# Reviewing minibinder designs against NirD

The target is NirD, the small subunit of nitrite reductase, from Nocardiopsis.

Target sequence: MTTTAPATTTHTWITACPTHHLHPEDPLAVLMPDHTQLVLVRTHTGHLHALDNIDPYTGAAVLARGIIGDHHGRPTLTSPLLKHTFDLNTGHSLTDPHTRLNTHPVRTRNHHIQIHTRPEQDTHTP

Starting binder sequence: MKIILPDVKVKKSKSGYDVLEGIYNSPDYKEYSTNPKDGEVNLPDKKIKVLVALIPPIEEGKVKIQVVPQDIEDIEILKKYKTLEVSFKLVKID

Every structure and binding effect described here is a computed prediction, not a measurement.

## 1. N35->Q + I58->K + V68->A

In the starting binder, our first reference, N35 touches target L28 and hydrogen-bonds to the A29 backbone. Binder V68 meets target L81, while I58 has no lasting partner.

Predicted affinity rises, and this becomes the reference. Q35 bonds to the backbones of target P27, A29 and A64, plausibly thanks to its longer reach. A68 retains target L81, K58 grazes target H35, and binder P57 gains a backbone bond to H35. No single change can take the credit.

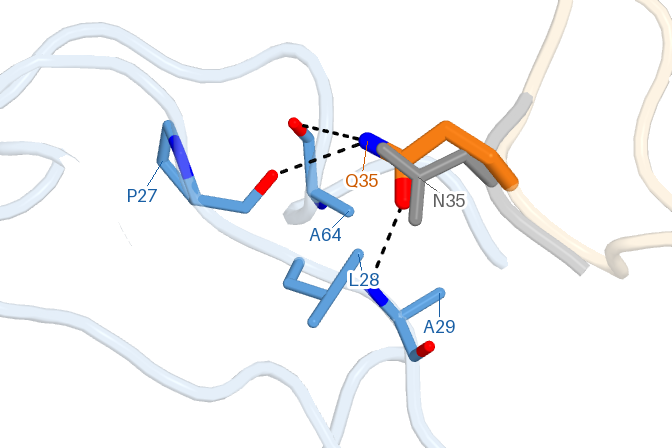
N35->Q beside target P27, L28, A29 and A64, with the old side chain gray, the new one orange and target residues blue. Here and below, any dashes link polar atoms that lie close in one sampled model; the discussion ignores those that don't recur across predictions.

## 2. E21->Q + E31->K + D71->E

None of these acidic binder residues holds a contact with the target.

Predicted affinity falls sharply, and the complex cannot be modelled reliably. The contacts offer no explanation.

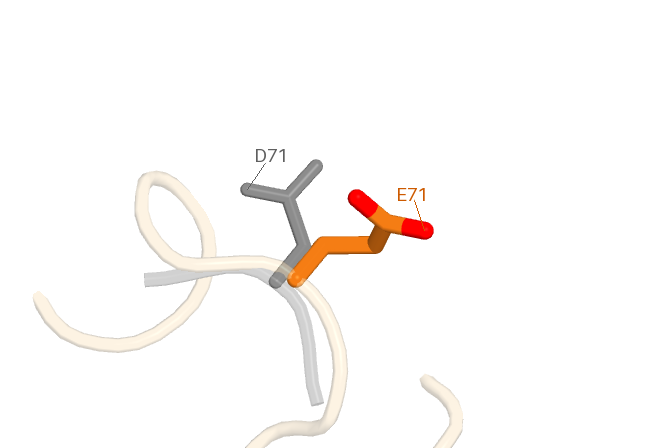
D71->E overlaid on the reference pose, with no target residue near enough to draw.

## 3. K11->E + Q35->N + D38->N

Binder K11 brushes target G59, Q35 makes its backbone bonds, and D38 forms a salt bridge with target R65.

The result is a large fall in predicted affinity. E11 loses touch, N35 bonds only to target A29, and N38 keeps a hydrogen bond to R65 without the charge pairing. The thinner polar network is a likely cause.

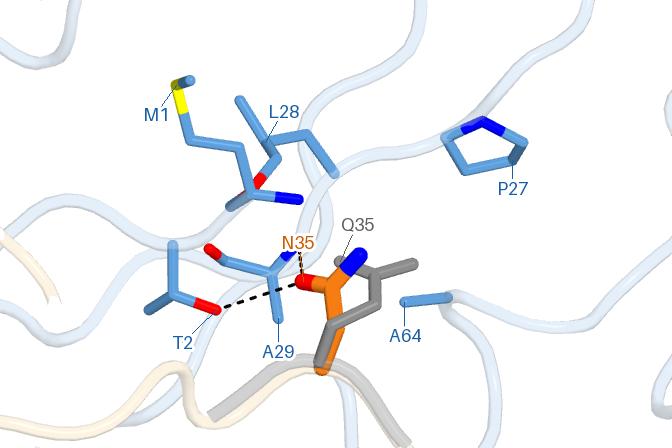
Q35->N with target P27, L28, A29 and A64.

## 4. L51->F + A53->Y + K58->R

Binder L51 rests against target V62, R65 and P80, A53 against A61, and K58 lightly against H35.

Predicted affinity falls steeply, with no dependable binding arrangement. Two aromatic rings may overfill this closely fitted patch.

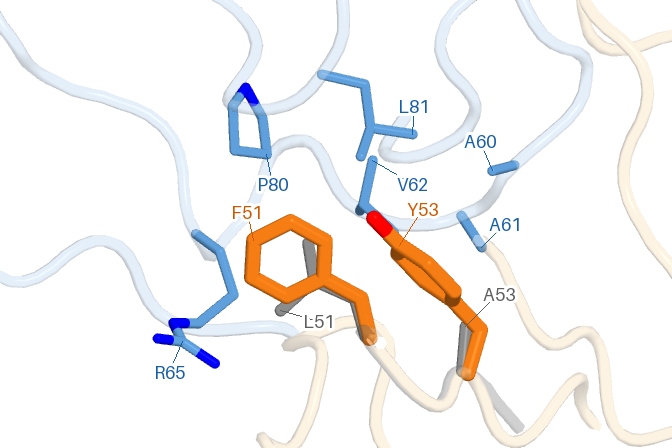
L51->F + A53->Y overlaid on the reference pose, near target A60, A61, V62, R65, P80 and L81.

## 5. S15->I + Y29->N + P36->N

Binder S15 touches target Y57 and bonds to its backbone. Y29 skims target H35, and P36 nestles against target V62, A64 and R65.

A large fall in predicted affinity follows, and the binder's placement is uncertain. Isoleucine lacks serine's hydroxyl, and asparagine lacks proline's rigid, nonpolar ring; either loss could matter.

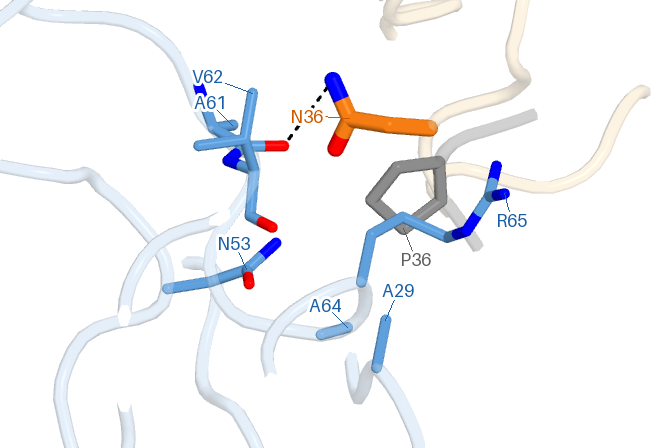
P36->N among target A29, V62, A64 and R65.

## 6. S13->V + S15->F + L51->W

Both binder serines bond to the backbone of target Y57, with S13 also touching T58. L51 covers target V62, R65 and P80.

Predicted affinity falls heavily, leaving no trustworthy model. Removing both hydroxyls probably undoes the hold on target Y57, and tryptophan may be too bulky.

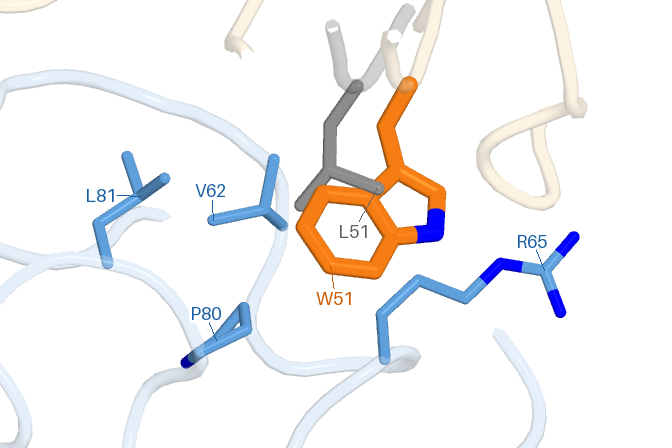
L51->W beside target V62, R65, P80 and L81.

## 7. V19->L + D38->Q + K58->R

Binder V19 lies at the edge of target T58 and A60, D38 pairs with R65, and K58 grazes H35.

Here predicted affinity falls a long way, and no clear pose emerges. Glutamine cannot form the salt bridge, but the other changes may contribute too.

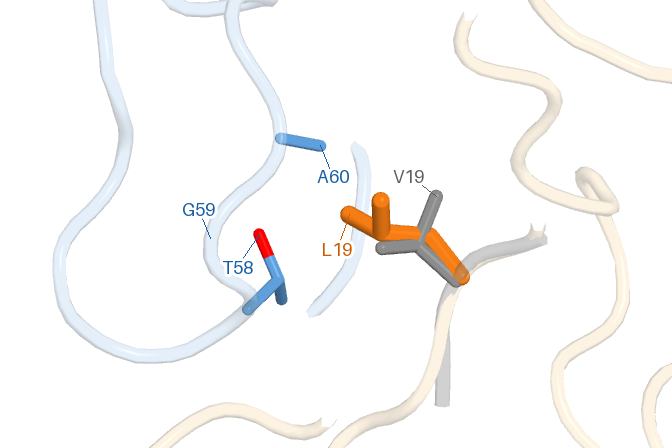
V19->L overlaid on the reference pose, near target T58, G59 and A60.

## 8. Y17->H + V19->L + Q35->P

Binder Y17 spans target T58, L81 and L82, with V19 marginally involved nearby. Q35 bonds to the backbone around target A29.

Predicted affinity falls markedly, and the binding mode is unresolved. Histidine offers the leucines less nonpolar surface, and proline cannot donate hydrogen bonds, so two patches may suffer together.

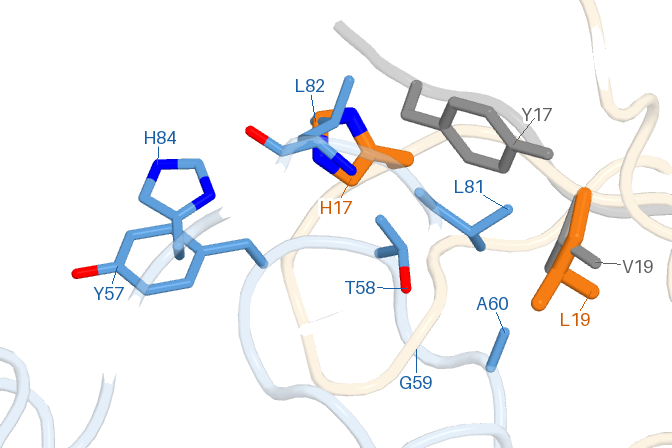
Y17->H + V19->L overlaid on the reference pose, near target T58, A60, L81 and L82.

## 9. S15->T + E21->Q + K37->E

Binder S15 holds the backbone of target Y57, E21 has no partner, and K37 only brushes target R65.

Predicted affinity rises, so all three changes enter the reference. T15 preserves the bond while adding a methyl group. E37 remains peripheral but may ease repulsion with target R65. Q21 still touches nothing, and its presence here suggests it was not the main problem in step 2. Binder T34 gains contact with target Q37, while I55 leaves target A61.

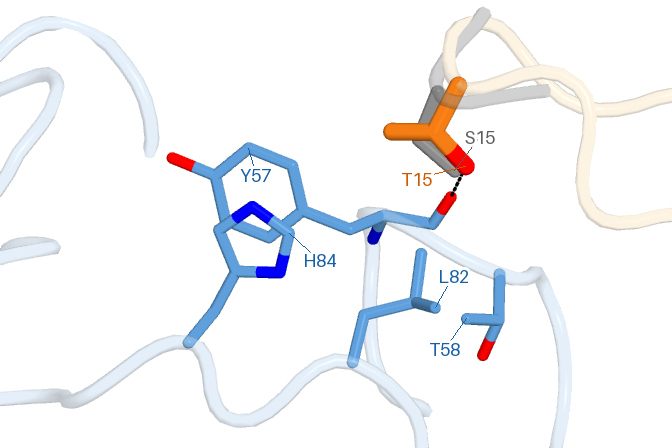
S15->T with target Y57, T58, L82 and H84.

## 10. Q35->M + P56->A + K58->Q

Binder Q35 bonds to target P27, A29 and A64. P56 leans on target L31 and H35, and K58 skims D34 and H35.

This time predicted affinity falls. M35 touches target L28, A29, A64 and R65 but makes no hydrogen bonds. A56 and Q58 disengage, and binder L54 loses its backbone bond to target Q37. Nonpolar contact apparently fails to cover these losses.

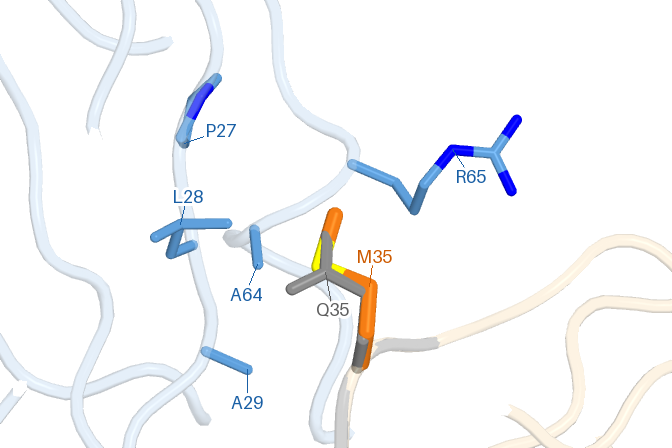
Q35->M with target P27, L28, A29, A64 and R65.

## 11. L20->F + S26->F + T34->I

Binder L20 and S26 make no consistent target contact; T34 meets target L31 and Q37.

Predicted affinity rises, making this the reference. I34 extends across target A29, V30, L31 and Q37, a largely nonpolar strand that suits isoleucine. Binder I55 regains target A61, and P56 forms a backbone bond to target H35. Neither phenylalanine contacts the target, so I34 is the likeliest contributor, though it is not tested alone.

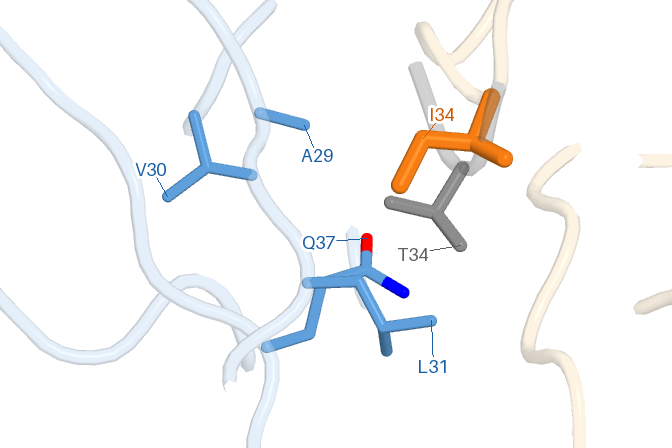
T34->I against target A29, V30, L31 and Q37.

## 12. Y17->Q + V19->W + K58->G

Binder Y17 covers target T58, L81 and L82. V19 borders target T58 to A60, and K58 lies against H35 with a backbone bond.

The fall in predicted affinity is large. Q17 keeps only target T58, and binder residues 56 to 58 lose their bonds to target H35. W19 gains contact with target T58 and G59, and binder Q70 reaches L81, seemingly without compensating.

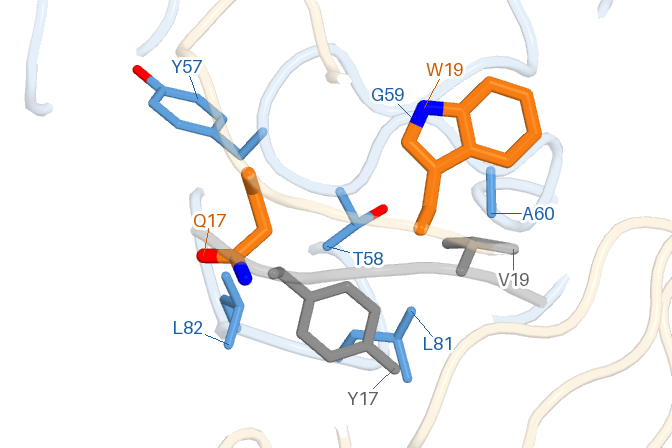
Y17->Q + V19->W near target T58, G59, L81 and L82.

## 13. T15->S + I34->F + Q35->N

Binder T15 bonds to target Y57 and now also touches L82. I34 covers target A29 to L31 and Q37, while Q35 touches L28 and bonds to A29.

Predicted affinity falls. S15 keeps its bond but loses target L82, and F34 loses A29 and V30. Since N35 bonds to both target P27 and A29, reduced nonpolar contact is the more plausible explanation.

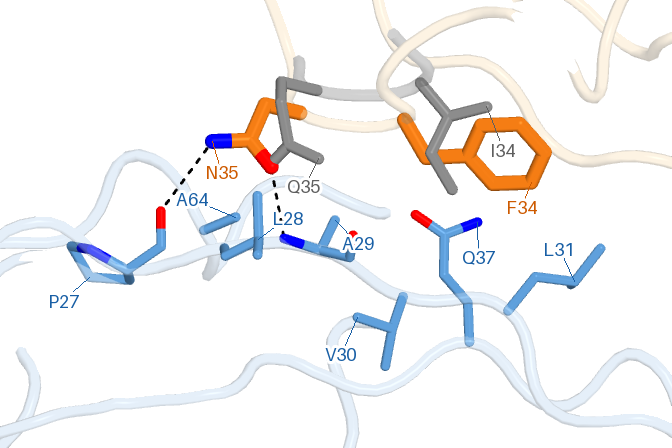
I34->F + Q35->N along target P27 to L31, with Q37 and A64.

## 14. Y17->F + Q35->N + I55->V

Binder Y17 sits on target T58, L81 and L82, Q35 on L28 and A29, and I55 on A61.

Although the changes are conservative, predicted affinity falls sharply. The binder adopts a different pose: F17 meets target I54, A60 and A61, N35 meets target H21, and V55 is unengaged. The contacts do not reveal which change triggers the shift.

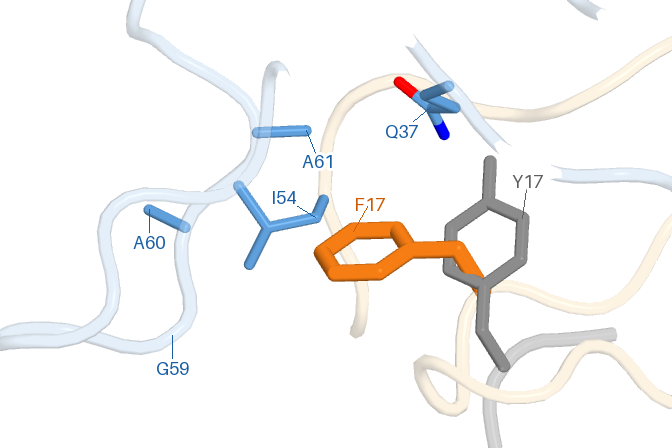
Y17->F with the old binder overlaid on the new pose, near target I54, A60 and A61.

## 15. D38->G + L51->F + A53->L

Binder D38 pairs with target R65, L51 touches V62, R65, P80 and L81, and A53 touches A61.

Predicted affinity falls. F51 keeps leucine's partners and L53 spreads across target A60 to V62, so some bulk can fit. However, the salt bridge disappears, and binder P36 trades its snug seat for a backbone bond to target R65. These losses probably outweigh the added contact.

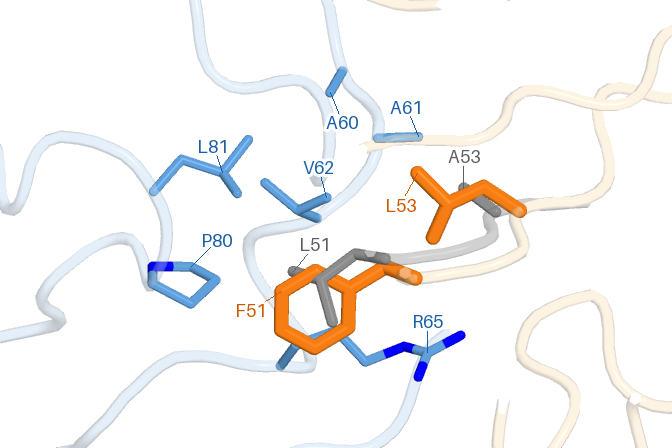
L51->F + A53->L against target A60, A61, V62, R65, P80 and L81.

## 16. V19->I + L54->N + P57->K

Binder V19 skirts target T58 to A60. L54 and P57 bond through their backbones to target Q37 and H35, respectively.

Predicted affinity falls steeply, without a credible pose. Backbone bonds need no particular side chain, so the damage may be indirect, through the binder's strand and loop shape.

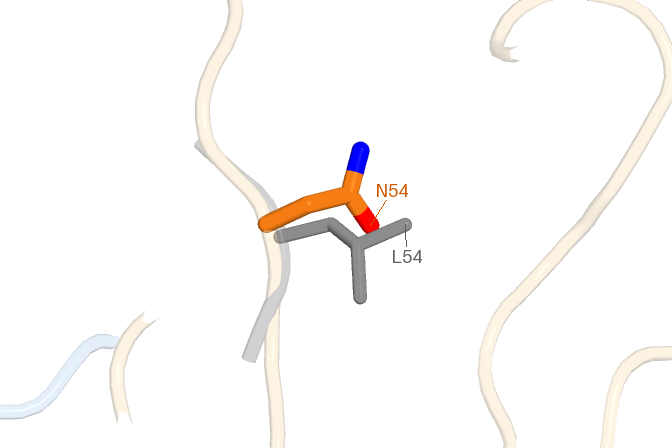
L54->N overlaid on the reference pose, with no target residue close enough to show.

## 17. T15->V + Q35->W + A68->M

Binder T15 and Q35 bond to the backbones of target Y57 and A29, respectively, and A68 touches target L81.

These changes bring a large fall in predicted affinity. V15 and W35 stay in contact but lose both bonds, while M68 adds target A60. Valine is shaped like threonine, which points to the hydroxyl's value, although three changes are involved.

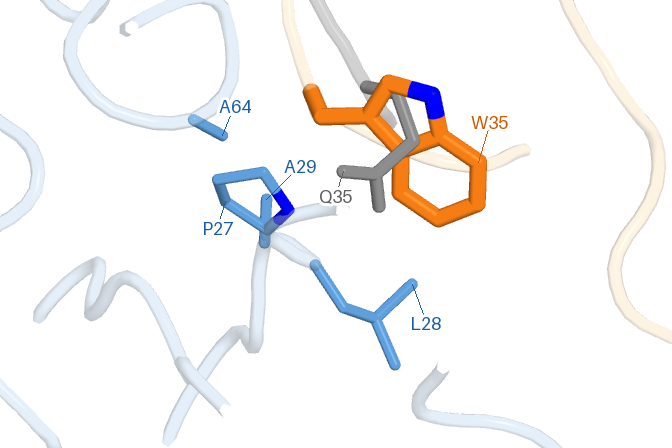
Q35->W beside target P27, L28, A29 and A64.

## 18. K11->L + D38->N + I55->P

Binder K11 bonds to the backbone of target G59, D38 pairs with R65, and I55 rests on A61.

Predicted affinity falls heavily. L11 and N38 disengage, and P55 merely grazes target Q37 and A61. Binder E37 takes over the salt bridge to R65, yet P56 loses its bond to target H35, perhaps because the new proline distorts the neighbouring strand.

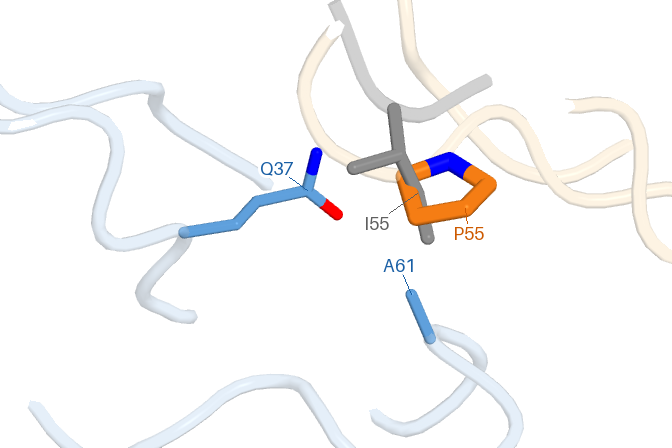
I55->P near target Q37 and A61.

## 19. K14->A + T15->Y + L51->R

Binder K14 and T15 both lie against target Y57, with T15 bonding to its backbone. L51 occupies the patch around target V62 and R65.

Predicted affinity falls sharply, and the modelled placement is unreliable. Tyrosine probably cannot reproduce threonine's short-range bond, and arginine brings a like charge toward target R65.

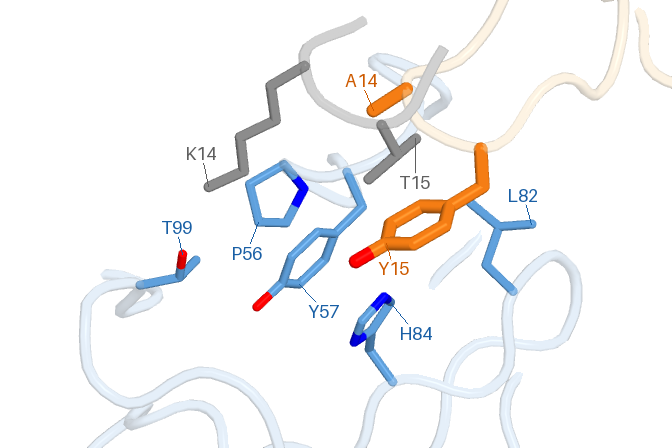
K14->A + T15->Y near target P56, Y57, L82, H84 and T99.

## What the predictions favor

The best design comes from step 11 and combines the changes of steps 1, 9 and 11. Its predicted affinity is far above the starting binder's, and its interface is modelled with confidence.

Final binder sequence: MKIILPDVKVKKSKTGYDVFQGIYNFPDYKEYSIQPEDGEVNLPDKKIKVLVALIPPKEEGKVKIQVAPQDIEDIEILKKYKTLEVSFKLVKID

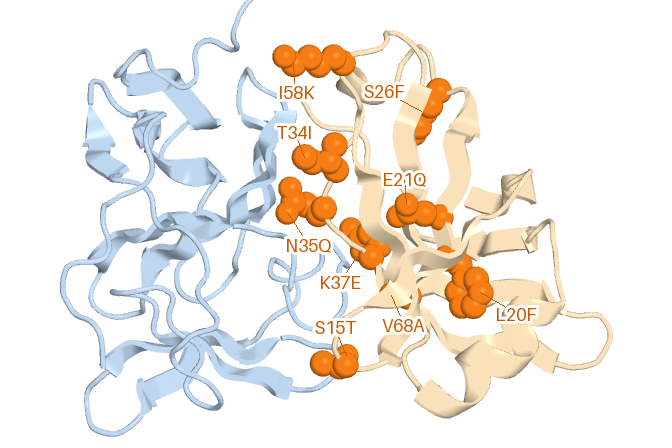
The final complex, with the target pale blue, the binder pale orange and side chains that differ from the start as orange spheres.

Because changes always come in groups, individual preferences are inferences. The predictions favor hydrogen bonds to the target's exposed backbone: small hydroxyl residues at binder 13 and 15 for target Y57, binder K11 and Q66 for target G59 and A61, and glutamine at binder 35 for target A29. An acid at binder 38 suits target R65. Binder L54 and the P56, P57, K58 loop supply backbone bonds to target Q37 and H35.

Nonpolar contacts do best when closely fitted. The favored binder residues are Y17 and A68 by target L81, I34 along target A29 to L31, P36 and L51 around target V62, and A53 and I55 against target A61.

The predictions argue against swapping the hydrogen-bonding side chains for hydrophobic ones, neutralizing binder D38, replacing the interface prolines, or adding aromatic bulk at binder 15, 34, 35, 51 and 53.